# A nanobody against a helical face of an Asp23/Gls24 family protein

An alanine near the end of a target helix sat at the heart of this site, with the nanobody's aromatic side chains gathered around its small methyl group. The target was an Asp23/Gls24 family protein from Pseudonocardiaceae, and the binders formed a ranked series of variants. Every structure here was modelled, and every verdict on binding was predicted from those models, not measured.

Target sequence: MTAGATPDDPGLLAEAIANEVLGHPAVVRLDGGAFGALATHLPGRKVAGVRVTELGEPVEIGVVLRLTGSLPAVTGDLRTRVRAIAGDVPVHVEVTDVDTGEVPSEVDGTAPGTPEQPGKRVG

Starting nanobody: QVQLQESGGGLVQPGSSLRLSCAASGFTFDDYNMYWVRQAPGKGPEWVSIIISSINFKNYATSVKGRFSISRDNPSKTLYLQMNSLRPEDSAVYYCAREDRNPPADSIFDLLAYRGQGTQVTVSS

Modelled complex:
Amino acid sequence: MTAGATPDDPGLLAEAIANEVLGHPAVVRLDGGAFGALATHLPGRKVAGVRVTELGEPVEIGVVLRLTGSLPAVTGDLRTRVRAIAGDVPVHVEVTDVDTGEVPSEVDGTAPGTPEQPGKRVG
Amino acid sequence: QVQLQESGGGLVQPGSSLRLSCAASGFTFDDYNMYWVRQAPGKGPEWVSIIISSINFKNYATSVKGRFSISRDNPSKTLYLQMNSLRPEDSAVYYCAREDRNPPADSIFDLLAYRGQGTQVTVSS
């Protein structure tokens, strides 16, 4: 007796991919890119930074990476790890930003009194 | 130490079914994604199926979708592959494999890094 077929679910695949990518030591966060286009939309929520349309089709991920070692090696490794979840499909990795650690990377001369972004601090 | 032991292979006729088992030890089985990978003579390894530990998700290679079913029994630390409607092109050594969760950042990912010795499936008319 079958309670019902379990449908293929691109959303579950996207969640599995997001968890794998976020577990990589070089990844700061997932990033949905301009207008949030790099995302998988689900009822009531979205998986930003992972785009899966159908199982078996190309997968796209957007990431912010730490500036550590070789970025091409990190993106190659990410692609391989995602393929181990998604199957034999193309995986495209977009590095949307590189985080250089505690200092802000967005503006040239930060003037005195400009609001500071939080950095890594003791306490 | 990670240990995986596959069993349940054999020589069968086309259209037959087999159920492969993989006994796992040396790690917290419940916490890891698990795979089936197969390798036919003279060919490279072929990813067959994955079962995700953290969510209710399973995925299959196109060549086996609809015929094969992956499952796991966490209390017995056993992974399964139910293979139905077997074809001659399914003949291969089948490996149970565990994900490599924390490799060094620049290591080459290898689906067979944590695997057993394999079990032979031969489908012959």
């Amino acid at each position: 007796m079958t309670a019902g077929a379990t449908p293929d679910d691109p959303g579950l695949l996207a969640e599995a991919i997001a968890n794998e990518v976020l577990g990589h030591p070089a990844v700061v966060r997932l990033d949905g890119g301009a207008f949030g286009a790099l995302a998988t939309h689900l009822p009531g929520r979205k998986v930003a930074g992972v785009r899966v349309t159908e199982l078996g089709e190309p997968v796209e991920i957007g990431v912010v990476l730490r500036l550590t070692g070789s970025l091409p090696a990190v993106t190659g490794d990410l692609r391989t790890r995602v393929r181990a979840i998604a199957g034999d499909v193309p995986v495209h990795v977009e590095v949307t930003d590189v985080d250089t650690g505690e200092v802000p990377s967005e503006v040239d001369g930060t003037a005195p009194g400009t609001p500071e972004q939080p950095g890594k601090r003791v306490g | 130490q990670v240990q995986l032991q596959e069993s349940g292979g054999g020589l069968v006729q086309p259209g037959s079914s087999l159920r492969l088992s993989c006994a796992a030890s040396g790690f917290t089985f419940d916490d890891y994604n698990m795979y089936w990978v197969r390798q036919a003579p003279g060919k490279g390894p072929e990813w067959v199926s994955i079962i995700i530990s953290s969510i209710n998700f399973k995925n299959y290679a196109t060549s086996v979708k609809g015929r094969f079913s992956i499952s796991r029994d966490n209390p017995s630390k056993t992974l399964y592959l139910q293979m139905n409607s077997l074809r001659p092109e399914d003949s291969a050594v089948y490996y149970c494999a565990r994900e490599d969760r924390n490799p060094p950042a620049d290591s080459i990912f290898d689906l067979l890094a944590y695997r057993g010795q394999g079990t032979q499936v031969t489908v012959s008319s």

Numbering runs sequentially along each chain, without an antibody scheme. In the starting model, binder Tyr35 in CDR1 and Phe109 in CDR3 rested against that alanine, target Ala84, while framework Trp47 hydrogen-bonded to its backbone. In CDR2, binder Ile50, Ile52, Ile55 and Phe57 covered a hydrophobic patch of target Leu12, Leu13, Ala16 and Ile85, and binder Asn59 bonded to the backbone of target Ala86. CDR3 faced more polar ground around target Glu20, Thr80 and Arg81.

## CDR3 along the helix

Changing binder Asp106 to Leu was predicted to improve binding over the start. The aspartate had held no steady contact, and the leucine only grazed target Thr80, but the pose shifted. The backbone of binder Asp100 gained a hydrogen bond to target Arg81, and binder Pro104 settled against target Asp77. Binder Pro103 moved from target Arg81 to Pro25, while binder Phe109 let go of target Thr80 and Arg81. The benefit probably came from this resettling more than from the leucine's own contact. Leu106 was carried forward.

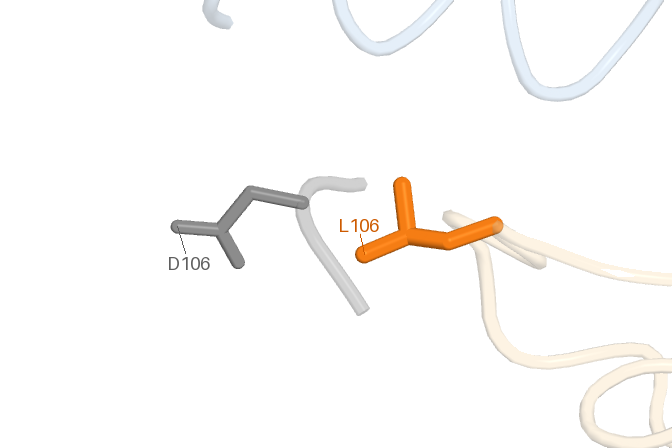
Binder Asp106 to Leu, with the old binder laid onto the new pose, the old side chain gray and the new one orange; target residues, blue in close-ups, are too distant to be drawn. In every panel, a dashed line is a polar contact in that particular model; some don't hold up in repeat predictions, and the text doesn't count them.

## The helix end and the loops around it

A design combining binder Asn59 to Val with Ala105 to His badly underperformed the best design so far in silico. Asn59 had been hydrogen-bonding to the backbone of target Ile85 and Ala86, and the backbone of Ala105 to target Asp77 and Thr80. Valine's side chain cannot form such bonds, and histidine might crowd a closely seated loop. The variant could not be placed reliably, however, and either change could have been responsible.

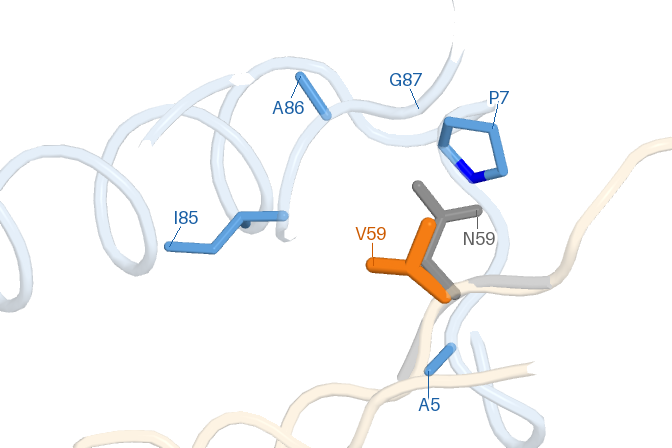
Binder Asn59 to Val, laid onto the earlier pose near target Pro7, Ile85, Ala86 and Gly87.

Changing binder Asn56 to Leu and Asn59 to Trp, both in CDR2, was predicted to impair binding severely. Asn56 had merely brushed target Leu12, so Asn59 had more to lose. Tryptophan can donate a hydrogen bond, but from a much larger group with a different reach. No dependable pose emerged to confirm that reading.

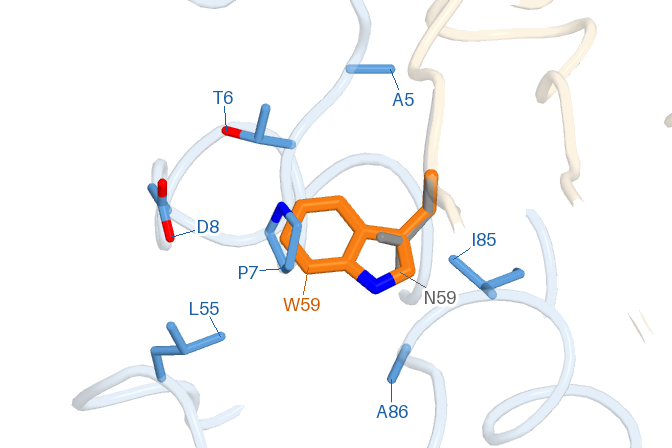
Binder Asn59 to Trp, laid onto the earlier pose near target Pro7, Asp8, Leu55, Ile85 and Ala86.

Binder Asn59 to His together with Pro104 to Tyr also underperformed by a wide margin in silico. The pair altered both the residue bonded to target Ile85 and Ala86 and the proline lying against target Asp77, and the binding arrangement became uncertain. A polar residue at position 59 was not enough in this combination.

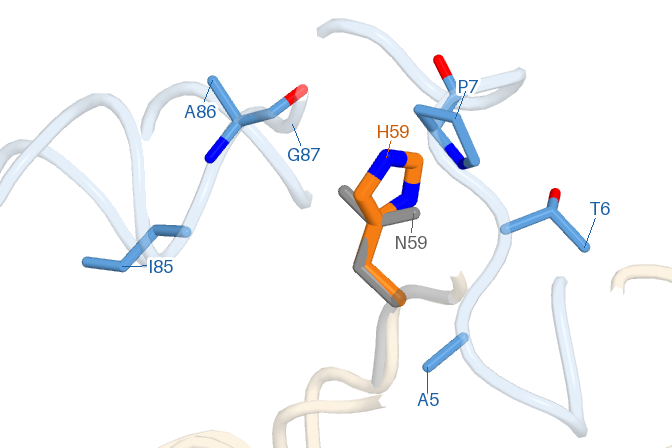
Binder Asn59 to His, laid onto the earlier pose near target Thr6, Pro7, Ile85 and Ala86.

Within CDR3, binder Asp100 to Glu with Pro104 to Ala was predicted to impair binding greatly. Asp100 had reached target Arg81 through its backbone, which glutamate could in principle also do, while Pro104 had met target Asp77. Losing the proline ring may have loosened the loop, but there was no trustworthy pose, and the longer acid could also have mattered.

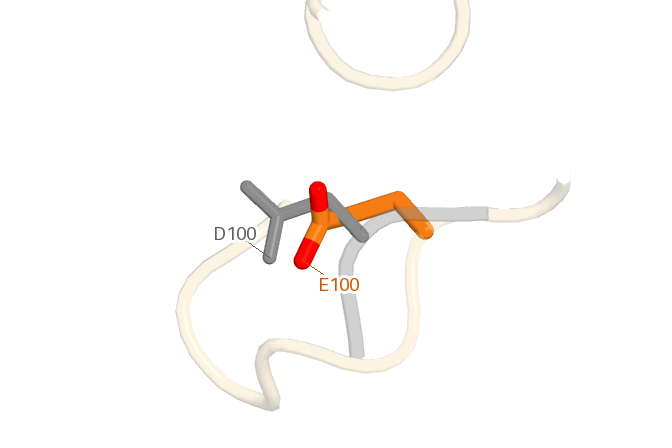
Binder Asp100 to Glu, with no target residue near enough to be drawn.

With binder Pro104 to Asn and Ala105 to Gln, the design underperformed heavily in silico. The compact proline and alanine had lain close along the helix, with the alanine's backbone bonded to target Asp77 and Thr80. Their polar, more flexible replacements gave no convincing complex, perhaps because the turn no longer held its shape.

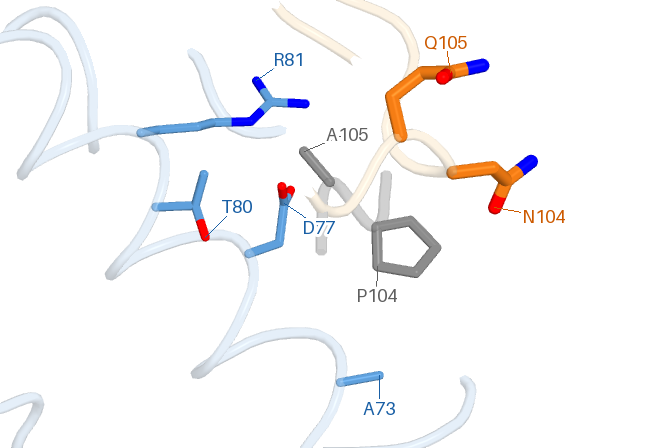
Binder Pro104 to Asn and Ala105 to Gln, with target Ala73, Asp77, Thr80 and Arg81.

Binder Asn59 to Asp, made alone, was predicted to impair binding sharply. Aspartate has nearly the shape of asparagine, but exchanges the amide's hydrogen-bond donor for a negative charge. Target Ile85 and Ala86 lie at a helix's C-terminal end, where exposed carbonyl oxygens generally welcome donors and disfavor acids. That so small a change left no reliable pose suggested that Asn59 had been capping this helix end.

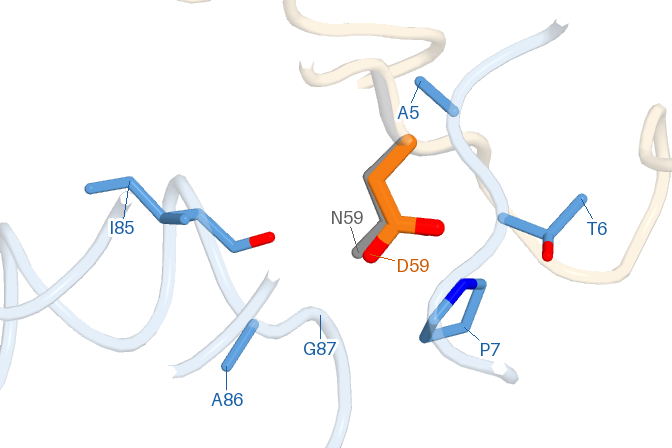
Binder Asn59 to Asp, laid onto the earlier pose near target Pro7, Ile85, Ala86 and Gly87.

Pairing binder Phe57 to Trp with Asn59 to Val gave a design that greatly underperformed in silico. Phe57 had nestled against target Leu12 and Leu13, and the variant's placement was too uncertain to show whether a larger ring fitted there. Because the amide at position 59 was removed too, the result said little about Trp57 itself.

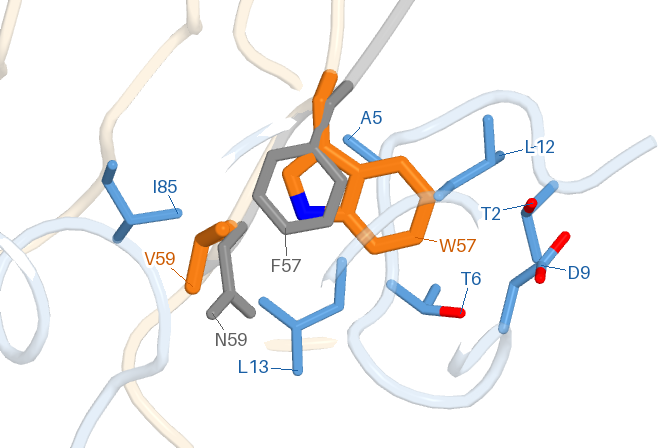
Binder Phe57 to Trp and Asn59 to Val, laid onto the earlier pose near target Asp9, Leu12, Leu13 and Ile85.

On its own, binder Asn59 to Tyr was predicted to impair binding severely. Again no credible pose was found. Tyrosine's hydroxyl sits much farther from the main chain than asparagine's amide, so it probably could not reproduce the bonds to target Ile85 and Ala86. A need for a donor of just the right reach would fit every replacement tried here.

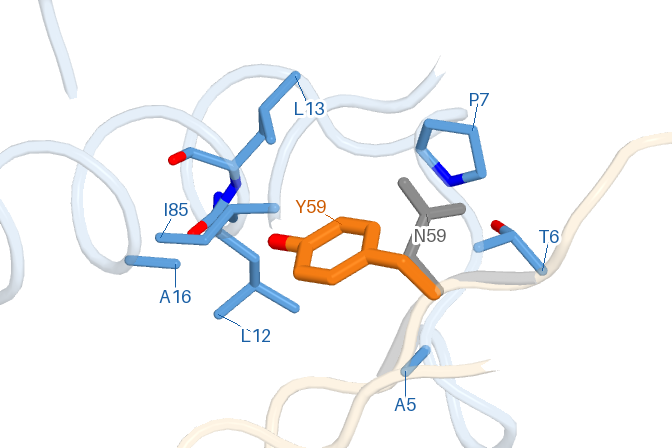
Binder Asn59 to Tyr, laid onto the earlier pose near target Leu12, Leu13, Ala16 and Ile85.

## Around target Glu20, Arg81 and Ala84

The design with binder Arg101 to Pro underperformed drastically in silico. This CDR3 arginine had made only glancing contact with target Arg81, too little to explain why the variant lacked a well-defined pose. Proline restricts the backbone and removes its amide hydrogen, so a distorted loop was a plausible cause. The best design so far still carried only the Leu106 change.

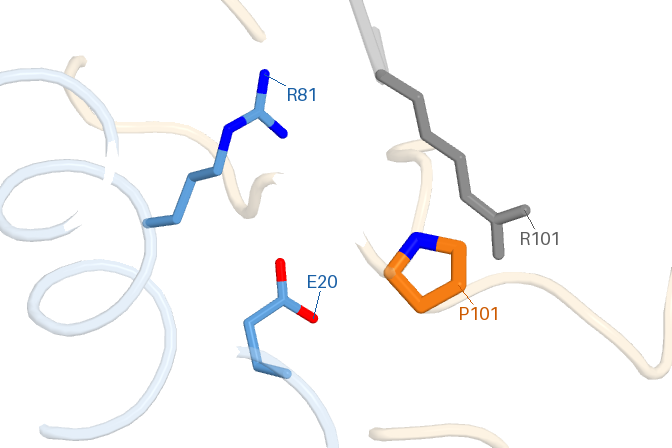
Binder Arg101 to Pro, laid onto the earlier pose near target Glu20 and Arg81.

Binder Asn56 to Gly together with Leu111 to Tyr outperformed the best design so far in silico. In CDR2, position 56 traded a faint touch on target Leu12 for one on Ala3. In CDR3, where the leucine had leaned on target Arg81, the tyrosine spread across Thr80, Arg81 and Ala84 and hydrogen-bonded to Glu20. The backbone bond to target Arg81 passed from binder Asp100 to Arg101, and binder Pro103 left target Pro25.

Tyrosine suits such a mixed surface, offering a ring to lie on the helix and a hydroxyl for the nearby carboxylate. It was the likelier source of the gain, though neither change was tested alone and glycine may have relaxed CDR2. Both were kept.

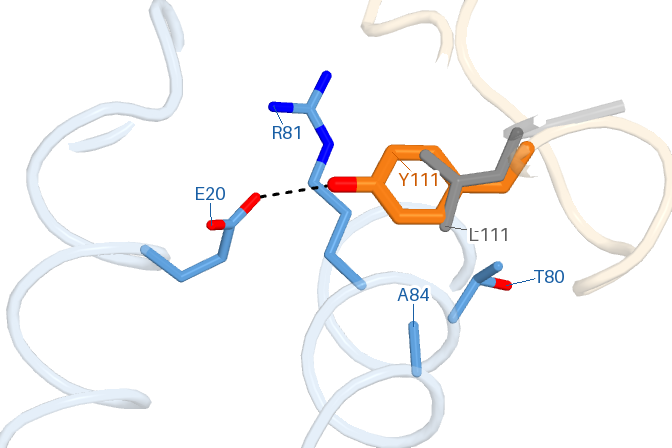
Binder Leu111 to Tyr, with target Glu20, Thr80, Arg81 and Ala84.

In CDR1, binder Tyr35 to His was predicted to impair binding. Histidine still lay against target Ala84, but binder Ile52 lost a contact with target Ile85. The smaller, more polar ring may have supported this hydrophobic region less well, and Tyr35 stayed.

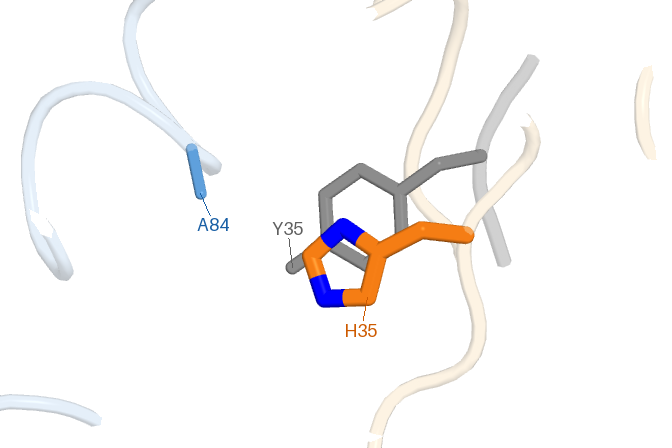
Binder Tyr35 to His, beside target Ala84.

## CDR3 and the target's charged surface

Changing binder Pro103 to Arg produced a design that outperformed the best so far in silico. The proline by then had no stable target contact, whereas the arginine lightly touched target Asp77 and Arg81. Attraction to Asp77 or a freer backbone might have helped, but such faint contacts did not settle the reason. Arg103 was carried forward.

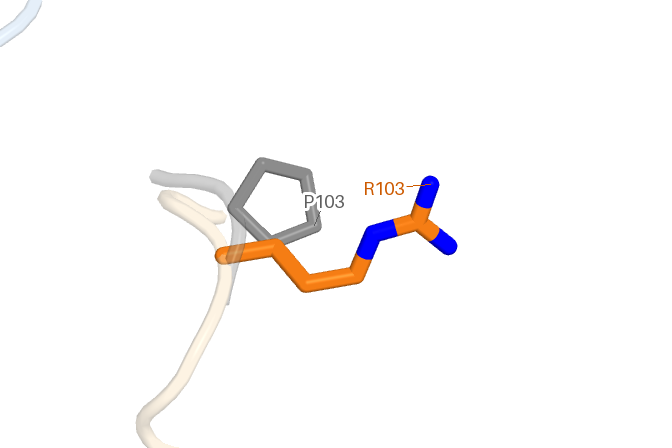
Binder Pro103 to Arg, with no target residue close enough to be drawn.

Binder Glu99 to Asp left predicted binding essentially unchanged. The glutamate had sat near the like charge of target Glu20, and the shorter aspartate withdrew without finding another partner. Any repulsion was perhaps mild, or its relief was offset elsewhere. Glu99 was retained.

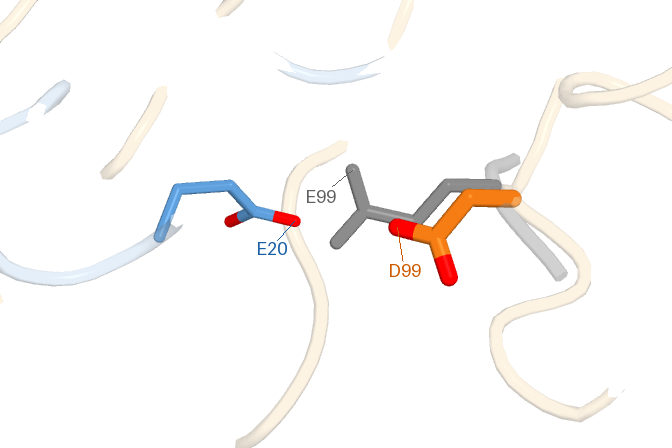
Binder Glu99 to Asp, with target Glu20.

Binder Pro104 to Leu combined with Tyr111 to Glu strongly underperformed in silico. The leucine kept the contact with target Asp77 and added Ala73. The glutamate formed a salt bridge with target Arg81, but gave up the ring's contacts with Thr80 and Ala84 and put a negative charge beside Glu20, formerly a hydrogen-bond partner. Elsewhere, the backbones of binder Asp100 and Arg103 gained bonds to target Arg81, and binder Ile108 slid from target Arg83 to Ala84.

Repulsion and the lost ring plausibly outweighed the new bonds, although removing the proline may also have been costly. Neither change was kept.

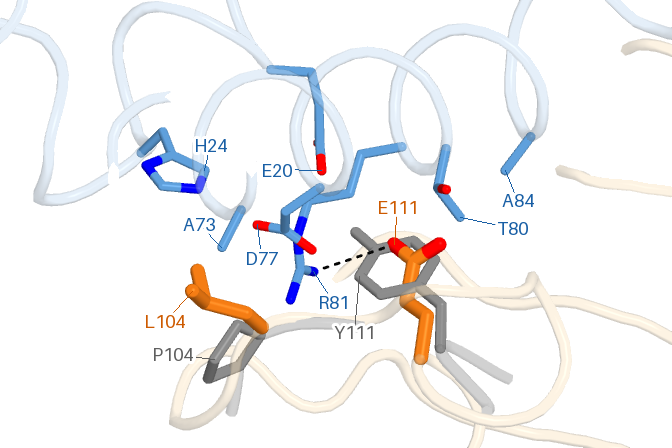
Binder Pro104 to Leu and Tyr111 to Glu, with target Glu20, Ala73, Asp77, Thr80, Arg81 and Ala84.

With binder Leu106 to Lys, the design roughly matched the best so far in silico. By this stage the leucine rested on target Gly76, and its backbone bonded to target Thr80, whereas the lysine only skimmed Thr80. The lost contacts did not explain the tie. It did suggest that the earlier gain at this position owed more to removing aspartate, near acidic target Asp77, than to adding a hydrophobic group. Leu106 remained.

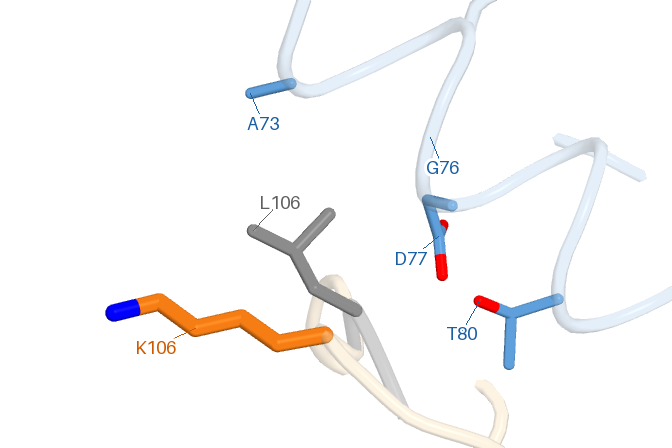
Binder Leu106 to Lys, with target Ala73, Gly76, Asp77 and Thr80.

## The whole interface

The best design overall carried binder Asn56 to Gly, Pro103 to Arg, Asp106 to Leu and Leu111 to Tyr. It far outperformed the start in silico, although its interface was predicted with only moderate confidence.

Final nanobody: QVQLQESGGGLVQPGSSLRLSCAASGFTFDDYNMYWVRQAPGKGPEWVSIIISSIGFKNYATSVKGRFSISRDNPSKTLYLQMNSLRPEDSAVYYCAREDRNRPALSIFDYLAYRGQGTQVTVSS

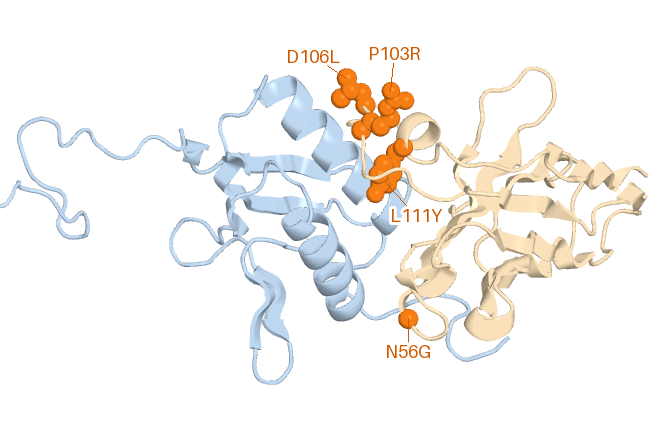
The final complex, with the target pale blue, the binder pale orange and the side chains that differ from the start as orange spheres.

The predictions favored a binder that held the end of the target helix with a small, neutral amide. Binder Asn59 filled that role against the backbone of target Ile85 and Ala86, and every design that replaced it fared far worse. Around it, binder Tyr35, Trp47, Ile50 and Phe57 supplied aromatic and aliphatic cover for target Ala84, Ile85, Leu12 and Leu13. Of these, only position 35 was varied alone, and tyrosine was preferred to histidine.

Along the helix, the models favored tyrosine at binder position 111, joining target Glu20 to the surface of Thr80, Arg81 and Ala84. They also favored a CDR3 whose backbone could bond to the target at positions 101, 105 and 106, with binder Ile108 against target Arg83. Keeping the compact binder Pro104 and Ala105 looked prudent, though both were changed only alongside another residue. Arginine was preferred to proline at 103, and position 106 accepted leucine or lysine. The predictions argued against proline at binder position 101, aspartate at 59 or 106, and probably an acid at 111, where even a new salt bridge did not rescue the design.